Student: An arginine sits on a loop at the heart of this site, in a protein from Pseudomonadota with an Ada metal-binding domain. Our binder is an antibody Fv.

Target: MDMGLDQDACWRAVVARDARFDGRFFTGVVSTGIYCRPVCPARTPKRENVVFHPTAAAAEASGLRACLRCRPETAPDFAGWRGET

Starting binder: VH: DVQLQESGPSLVKPSQTLSLTCSVTGDSSKILLWSWIRKFPGNRLEYMGYVNLLGGADYNPSLKSRISITRDTSKNQYYLDLNSVTTEDTATYYCANRTLRYWGQGTLVTVSA VL: DIVLTQSPATLSVTPGNSVSLSCRASQSVDRNLHWYQQKSHESPRLLIKYASQSMSGIPSRFSGSGSGTDFTLSINSVETEDFGMYFCQQDTEKLATFGGGTKLEIK

A model of the two together, with the target as the first chain:
């Protein structure tokens, strides 16, 4: 899946629930059909079920629906992602 | 671009199995979940179910004992099997991605003796 | 089961006038309500997602509003190409459900 994202950096941000990345990418969970913000309070999914998307629109186009807990469809639309430490 | 095309019989006899294929062309790598929808005479839409890239599926409870949705990712094809059809299954059948952004053109299936 | 009730069933309008189409849910669907247009002999076309977010390429005369149980699709200055069926759809659960549709026709 070519999403233009560093998949490992996105995964680390999700595990940490790193707020710096909110709106910078979205976590797609294929097994449940849901996409989330990186800061979603729900349980961290298995890595093997996850695909990262650069925008909410891309996640939706893939067939994923918005998580009701974190409401990723309301996230700000930010330009680009930067993996700053 | 993603294009979807339904194929299969236009006439099926009662008690038989309705089998349809959805063929996907174009940039199918962006799509992770695929669904089947049908439109009855009188314009009522029914969401039948979906299958995900991993092979998991969820079905409309009204169809659960009769429906199977499967995939062959090597062929970019997705399948609907609906068993034991009756005249009430006469409808236009659509394949679509799960969030219903991309739709096939639809195929009319008539169930008649 | 969540039931979506669309009204009116048929809406006759003279081109140039504005209309509002209603969708009511039997229980809250939050903002997980989407609007589709289906013209004769065509597939449904997604117009508005998540109650109010217009899809790319949709004319600005289409807008959506509402949350919870009461939703509206508004069409300002209806054009002749707008006639057809309009459906609402919700996906707060794994499986979507649709409203019964509103037919928009020329008066």
């Amino acid at each position: 899946m070519d999403m233009g994202l560093d998949q490992d950096a996105c995964w680390r941000a999700v595990v940490a629930r790193d707020a710096r990345f909110d709106g910078r990418f979205f976590t797609g969970v294929v097994s449940t059909g849901i996409y989330c913000r990186p800061v979603c309070p729900a349980r961290t999914p298995k890595r093997e079920n996850v695909v990262f998307h650069p925008t909410a629109a891309a996640a939706e186009a893939s067939g994923l629906r918005a998580c009701l807990r974190c409401r990723p469809e309301t996230a700000p639309d930010f330009a680009g992602w930067r993996g700053e430490t | 671009d993603v294009q979807l095309q339904e194929s299969g019989p236009s006439l099926v006899k009662p008690s038989q199995t309705l089998s349809l294929t959805c063929s996907v062309t174009g940039d199918s790598s962006k799509i992770l979940l695929w669904s089947w929808i049908r439109k009855f005479p009188g314009n009522r839409l029914e969401y039948m179910g979906y299958v995900n890239l991993l092979g998991g599926a969820d079905y409309n409870p009204s169809l659960k004992s009769r429906i199977s949705i499967t995939r062959d990712t090597s062929k970019n094809q997705y399948y609907l099997d609906l068993n034991s059809v009756t005249t009430e299954d006469t409808a236009t059948y659509y394949c679509a991605n799960r969030t219903l952004r991309y739709w096939g053109q639809g195929t009319l299936v008539t169930v008649s003796a | 089961d969540i039931v979506l009730t669309q009204s009116p069933a048929t809406l006759s309008v003279t081109p140039g006038n504005s209309v509002s189409l209603s969708c009511r849910a039997s229980q809250s669907v939050d903002r997980n309500l989407h609007w589709y247009q289906q013209k004769s002999h065509e597939s449904p076309r997604l117009l508005i997602k998540y109650a109010s977010q217009s899809m790319s390429g949709i004319p600005s005369r289409f807008s959506g509003s509402g949350s919870g149980t009461d939703f509206t699709l508004s069409i300002n200055s209806v054009e002749t190409e707008d006639f057809g069926m309009y459906f609402c759809q919700q996906d707060t659960e794994k499986l979507a459900t649709f409203g019964g549709g509103t037919k928009l026709e020329i008066k």

What surrounds that arginine?

Tutor: Arg65 follows Gly63 and Leu64, just beyond a helix carrying Glu60, Ala61 and Ser62. Target residues have no prefix; H: and L: mark the binder's heavy and light chains, each numbered sequentially. Every structure and change in binding here is computed, not measured. Each step is compared with the parent, the best design so far.

Student: With arginine in place of H:Lys30, serine in place of H:Thr99 and leucine in place of L:Lys49, is the binder weaker or stronger?

Tutor: Weaker, the prediction says. Framework residue L:Lys49 loses its salt bridge to Glu60, and leucine meets Trp81 instead. Serine keeps the hydrogen bond to Glu60's backbone but, lacking threonine's methyl, leaves Leu64. Either loss could matter; position 30 stays peripheral.

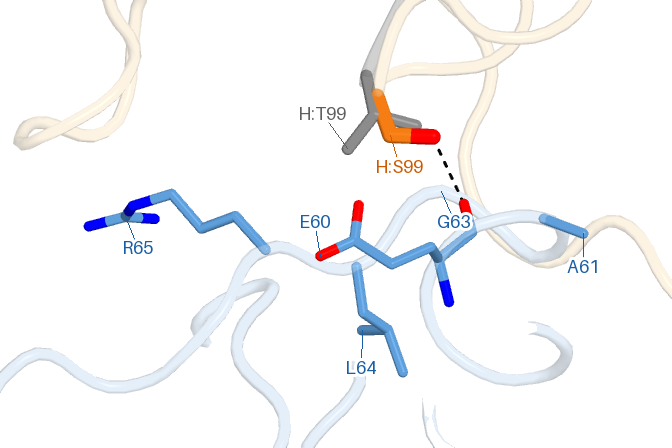
Serine in place of H:Thr99 near Glu60, Gly63 and Leu64, with the old side chain gray, the new orange and target residues blue. Each close-up shows one of several predicted models, with close polar atoms joined by dashes; the text follows the consensus of the predictions, so the two can differ.

Student: Give a verdict on lysine in place of H:Arg98 and histidine in place of L:Gln53.

Tutor: Much looser, as modelled, with no reliable pose. In the parent, H:Arg98 in CDR-H3 lies against Gly63 and the like-charged Arg65, while L:Gln53 hydrogen-bonds to Glu73's backbone. Lysine keeps the positive charge and histidine might miss that bond, but the cause is unresolved.

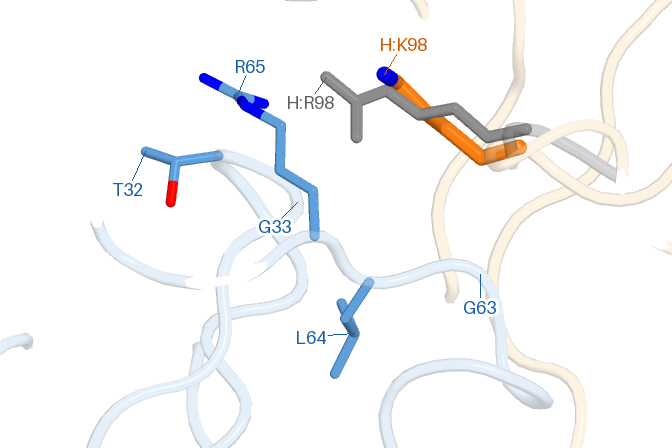
Lysine in place of H:Arg98 near Gly63 and Arg65.

Student: Would phenylalanine in place of H:Leu33, isoleucine in place of H:Leu54 and phenylalanine in place of L:Arg31 beat the parent?

Tutor: Probably not; it is predicted to fall far short, and its placement is uncertain. H:Leu33 normally rests on Gly63 and Leu64, where a ring may be too bulky. H:Leu54 covers Val30, and L:Arg31 only grazes Arg71.

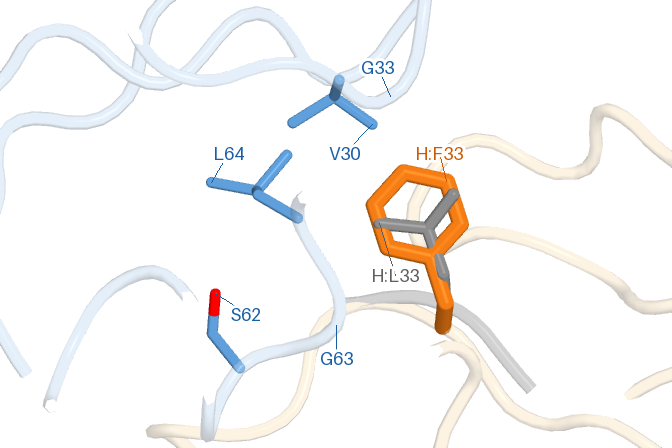
Phenylalanine in place of H:Leu33 near Gly63 and Leu64.

Student: How would the binder fare with leucine in place of H:Ile31, isoleucine in place of H:Leu32 and aspartate in place of L:Lys49?

Tutor: Likely far worse, with no dependable model of the complex. Aspartate would face Glu60 with the same charge. Isoleucine's branching might also disturb CDR-H1, where H:Leu32 contacts Val51 and pairs backbones with Ser62. H:Ile31 makes little contact.

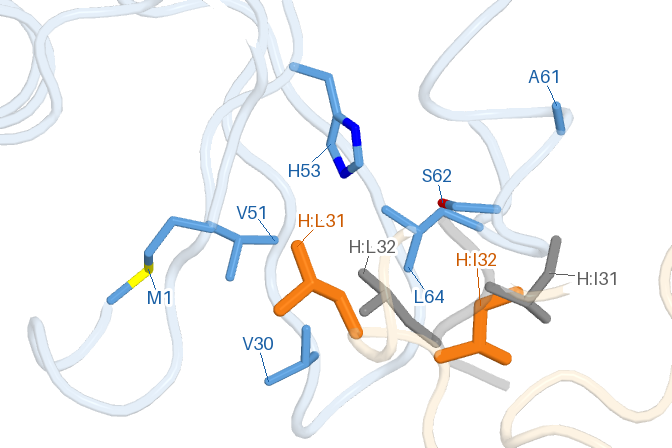
Leucine in place of H:Ile31 and isoleucine in place of H:Leu32 near Val51, Ala61 and Ser62.

Student: Does arginine in place of L:Lys94 make a weaker or stronger partner?

Tutor: Apparently neither, in the predictions. Both positive side chains merely brush Arg65 from CDR-L3.

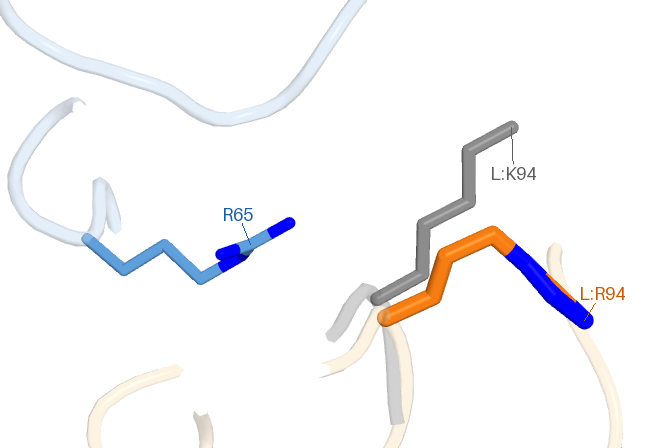
Arginine in place of L:Lys94 near Arg65.

Student: Your verdict on phenylalanine in place of H:Leu32, with aspartate in place of both L:Thr92 and L:Lys94?

Tutor: Predicted much looser, and no pose can be trusted. Acids near Arg65 sound attractive, but L:Thr92 binds it through the backbone, which needs no charge. The ring may also crowd Val51 and Ser62.

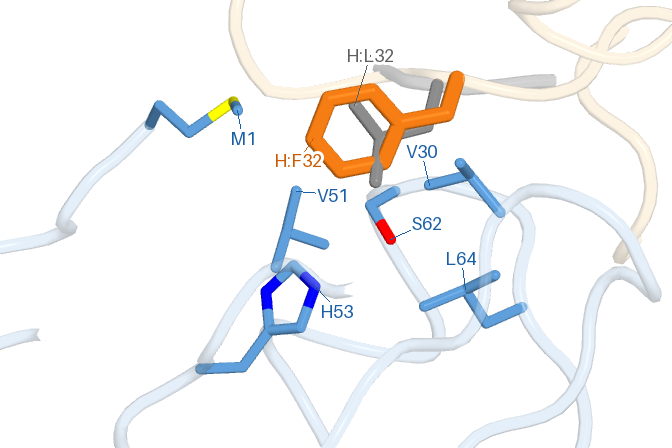
Phenylalanine in place of H:Leu32 near Val51 and Ser62.

Student: Would phenylalanine in place of L:Tyr50 outdo the parent?

Tutor: Most likely, yes; predicted binding improves, and it becomes the parent. This CDR-L2 ring still lies on Glu60, Ala66 and Glu73, but loses the hydrogen bond to Ala66's backbone. Perhaps that bond never repaid the cost of taking the hydroxyl out of water.

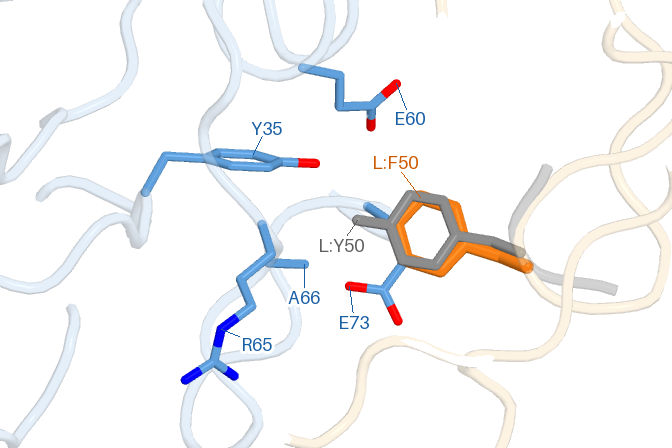
Phenylalanine in place of L:Tyr50 near Glu60, Ala66 and Glu73.

Student: And were it to carry isoleucine in place of L:Phe50?

Tutor: Expect far worse binding, without a credible pose. Isoleucine is hydrophobic too, so the surface across Glu60, Ala66 and Glu73 seems to need a broad, flat ring.

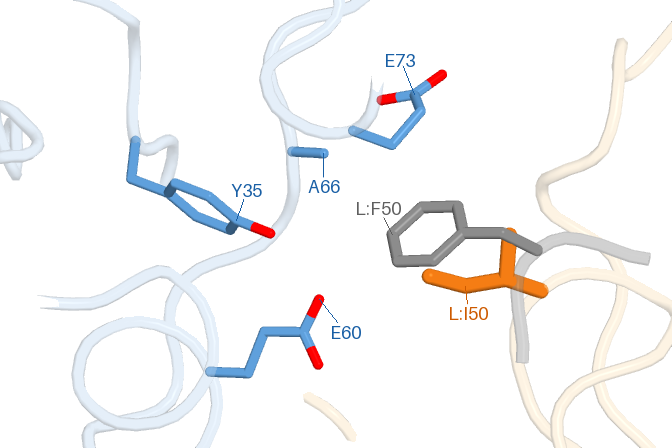
Isoleucine in place of L:Phe50 near Glu60, Ala66 and Glu73.

Student: Weaker or stronger with asparagine in place of H:Leu33 and tyrosine in place of both L:Phe50 and L:Glu93?

Tutor: Much weaker, it appears, though the modelled placement is unreliable. Restoring tyrosine at 50 undoes a gain, but it was tolerated before. Asparagine would put a polar group against Leu64, and replacing L:Glu93 might disturb its backbone bond to Arg65.

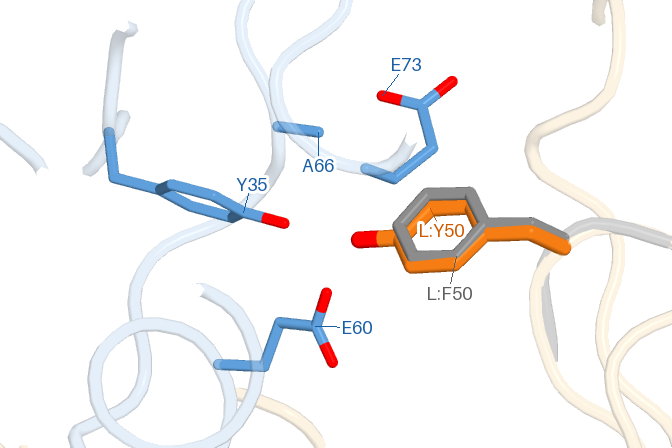
Tyrosine in place of L:Phe50 near Glu60, Ala66 and Glu73, laid onto the parent's pose.

Student: Tighter, looser or the same with histidine in place of H:Tyr102?

Tutor: About the same, as computed. Tyrosine rests on Ala61 and the smaller ring hardly reaches it, suggesting this contact contributes little.

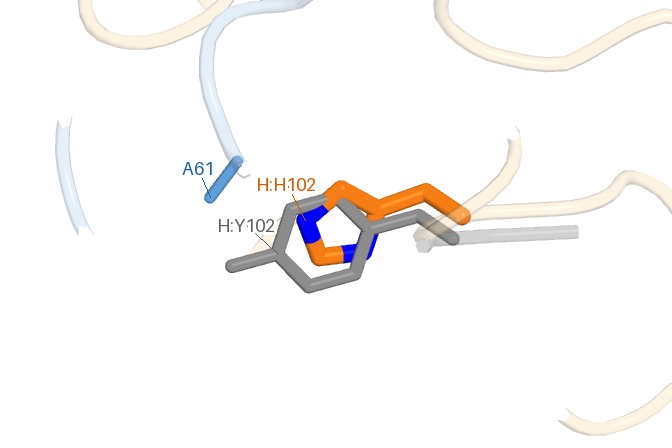
Histidine in place of H:Tyr102 near Ala61.

Student: Would threonine in place of H:Asn97 and asparagine in place of L:Asp91 beat the parent?

Tutor: Probably not; predicted binding drops. The shorter threonine loses the hydrogen bond to Ala61's backbone, and position 91 loses a negative charge near Arg65. Either may outweigh H:Leu32's new contacts with Val30 and Leu64.

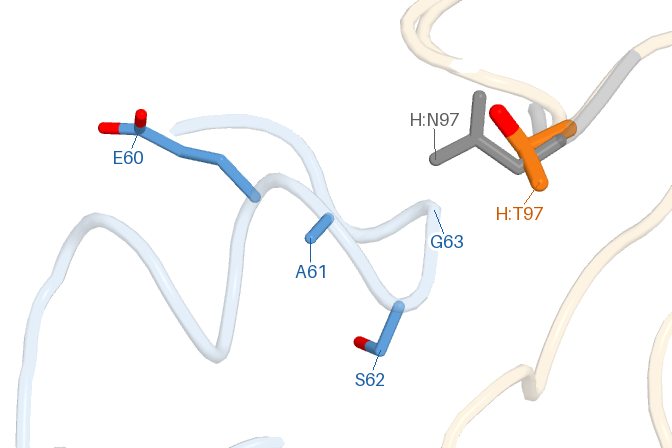
Threonine in place of H:Asn97 near Ala61.

Student: How would asparagine in place of both H:Lys30 and H:Thr99 fare?

Tutor: Likely worse than the parent. H:Asn99 adds a hydrogen bond to Leu64's backbone but stops packing against that residue, and H:Leu33 loses its backbone bond to Ser62. Position 30 remains marginal. As with serine, the loss may reflect threonine's missing methyl.

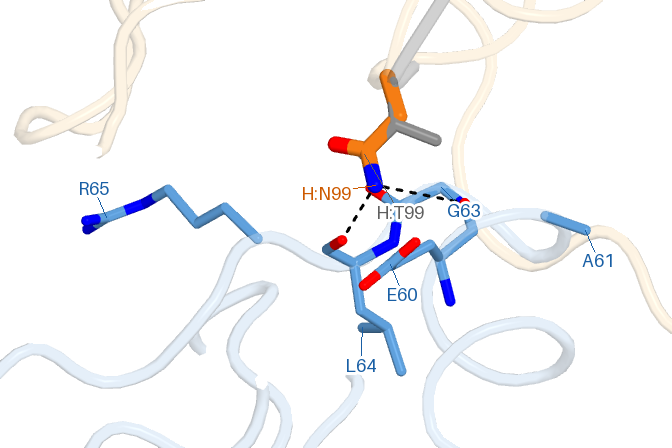
Asparagine in place of H:Thr99 near Glu60, Gly63 and Leu64.

Student: Is it weaker or stronger with isoleucine in place of H:Leu33 and glycine in place of H:Arg98?

Tutor: Stronger, by prediction, so both carry forward. Isoleucine keeps Gly63 but gives up Leu64 and the Ser62 bond. Glycine removes a positive charge beside Arg65, plausibly easing repulsion. L:Asp91 now settles against Arg65, H:Leu32 reaches Leu64, and H:Asn52 bonds to Val30's backbone.

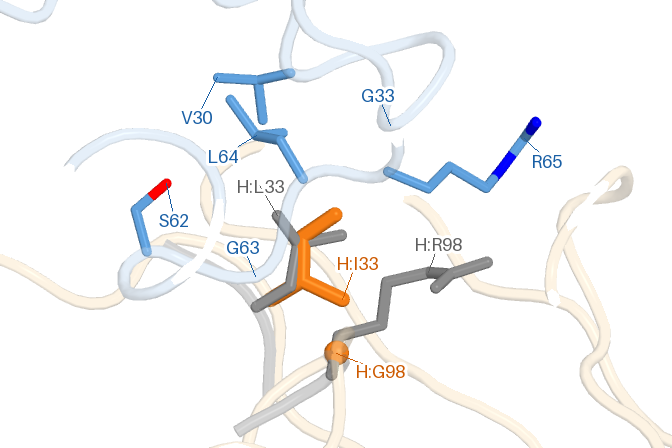
Isoleucine in place of H:Leu33 and glycine in place of H:Arg98 near Gly63, Leu64 and Arg65.

Student: Give a verdict on asparagine in place of H:Lys30, serine in place of H:Leu53 and tyrosine in place of H:Arg101.

Tutor: Tighter, as modelled, and this becomes the parent. H:Arg101 has a salt bridge to Glu60; tyrosine trades it for a hydrogen bond and spreads over Glu60 and Ala61. Position 30 leaves Met1, position 53 still skims Val30, and H:Leu32 gains Val30. Tyrosine is a plausible contributor, but its effect isn't isolated.

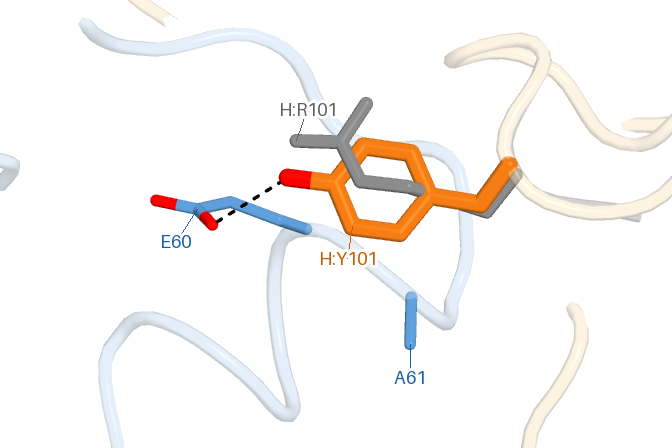
Tyrosine in place of H:Arg101 near Glu60 and Ala61.

Student: Would glycine in place of H:Ile31, with asparagine in place of both H:Leu32 and L:Thr92, beat that parent?

Tutor: Probably not; it is expected to fall far short. H:Asn32 adds a hydrogen bond to Ser62 but loses Val51, leaving a polar group beside Val30 and Leu64. The backbone bonds from L:Thr92 and L:Glu93 to Arg65 both vanish. Glycine may also loosen CDR-H1.

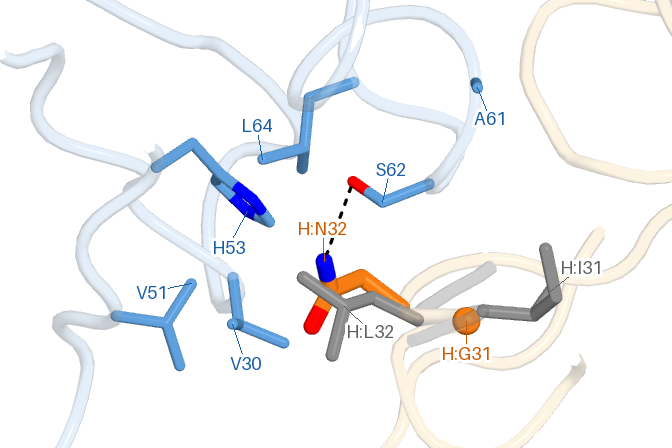
Glycine in place of H:Ile31 and asparagine in place of H:Leu32 near Val30, Val51, Ser62 and Leu64.

Student: How would it fare with leucine in place of H:Ile33 and asparagine in place of H:Gly98?

Tutor: Likely on par, so the parent stays. Leucine regains the Ser62 bond and asparagine bonds to Gly63's backbone, but H:Leu32 loses Val30 and Leu64. This hints that the earlier gain owed more to removing arginine than to adding isoleucine.

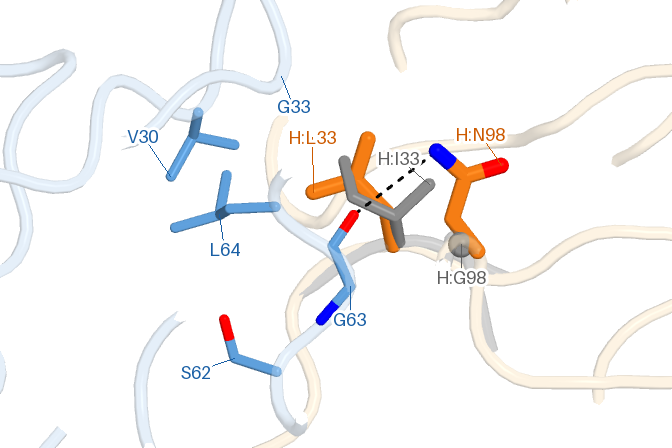
Leucine in place of H:Ile33 and asparagine in place of H:Gly98 near Ser62, Gly63 and Leu64.

Student: Which design comes out best?

Tutor: The one with H:Asn30, H:Ile33, H:Ser53, H:Gly98, H:Tyr101 and L:Phe50. It is predicted to bind far better than the start, with a confidently modelled interface.

Its sequence: VH: DVQLQESGPSLVKPSQTLSLTCSVTGDSSNILIWSWIRKFPGNRLEYMGYVNSLGGADYNPSLKSRISITRDTSKNQYYLDLNSVTTEDTATYYCANGTLYYWGQGTLVTVSA VL: DIVLTQSPATLSVTPGNSVSLSCRASQSVDRNLHWYQQKSHESPRLLIKFASQSMSGIPSRFSGSGSGTDFTLSINSVETEDFGMYFCQQDTEKLATFGGGTKLEIK

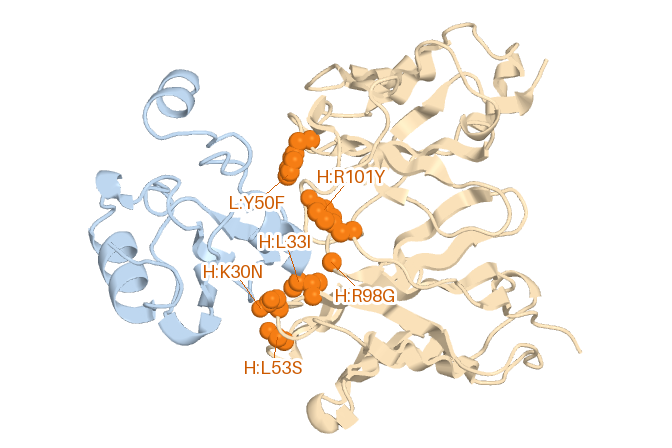
The final complex, with the target pale blue, the binder pale orange and side chains that differ from the start as orange spheres.

Student: So what does this target want?

Tutor: The predictions favor leucine at H:32 against Val30, Val51 and Leu64, and leucine or isoleucine at H:33 over Gly63. They favor H:Asn97 and H:Thr99 bonding to the backbone of Ala61 and Glu60, with L:Lys49 and H:Tyr101 engaging Glu60. Around Arg65, they favor a small, uncharged residue at H:98, L:Asp91 alongside, and intact backbone bonds from L:92 and L:93. The clearest preference, resting on single substitutions, is phenylalanine at L:50.

Avoid isoleucine there. The combined substitutions argue, less firmly, against bulky or polar residues at H:32 and H:33, an acid facing Glu60, positive charge at H:98, and trading hydrophobic packing for an extra hydrogen bond.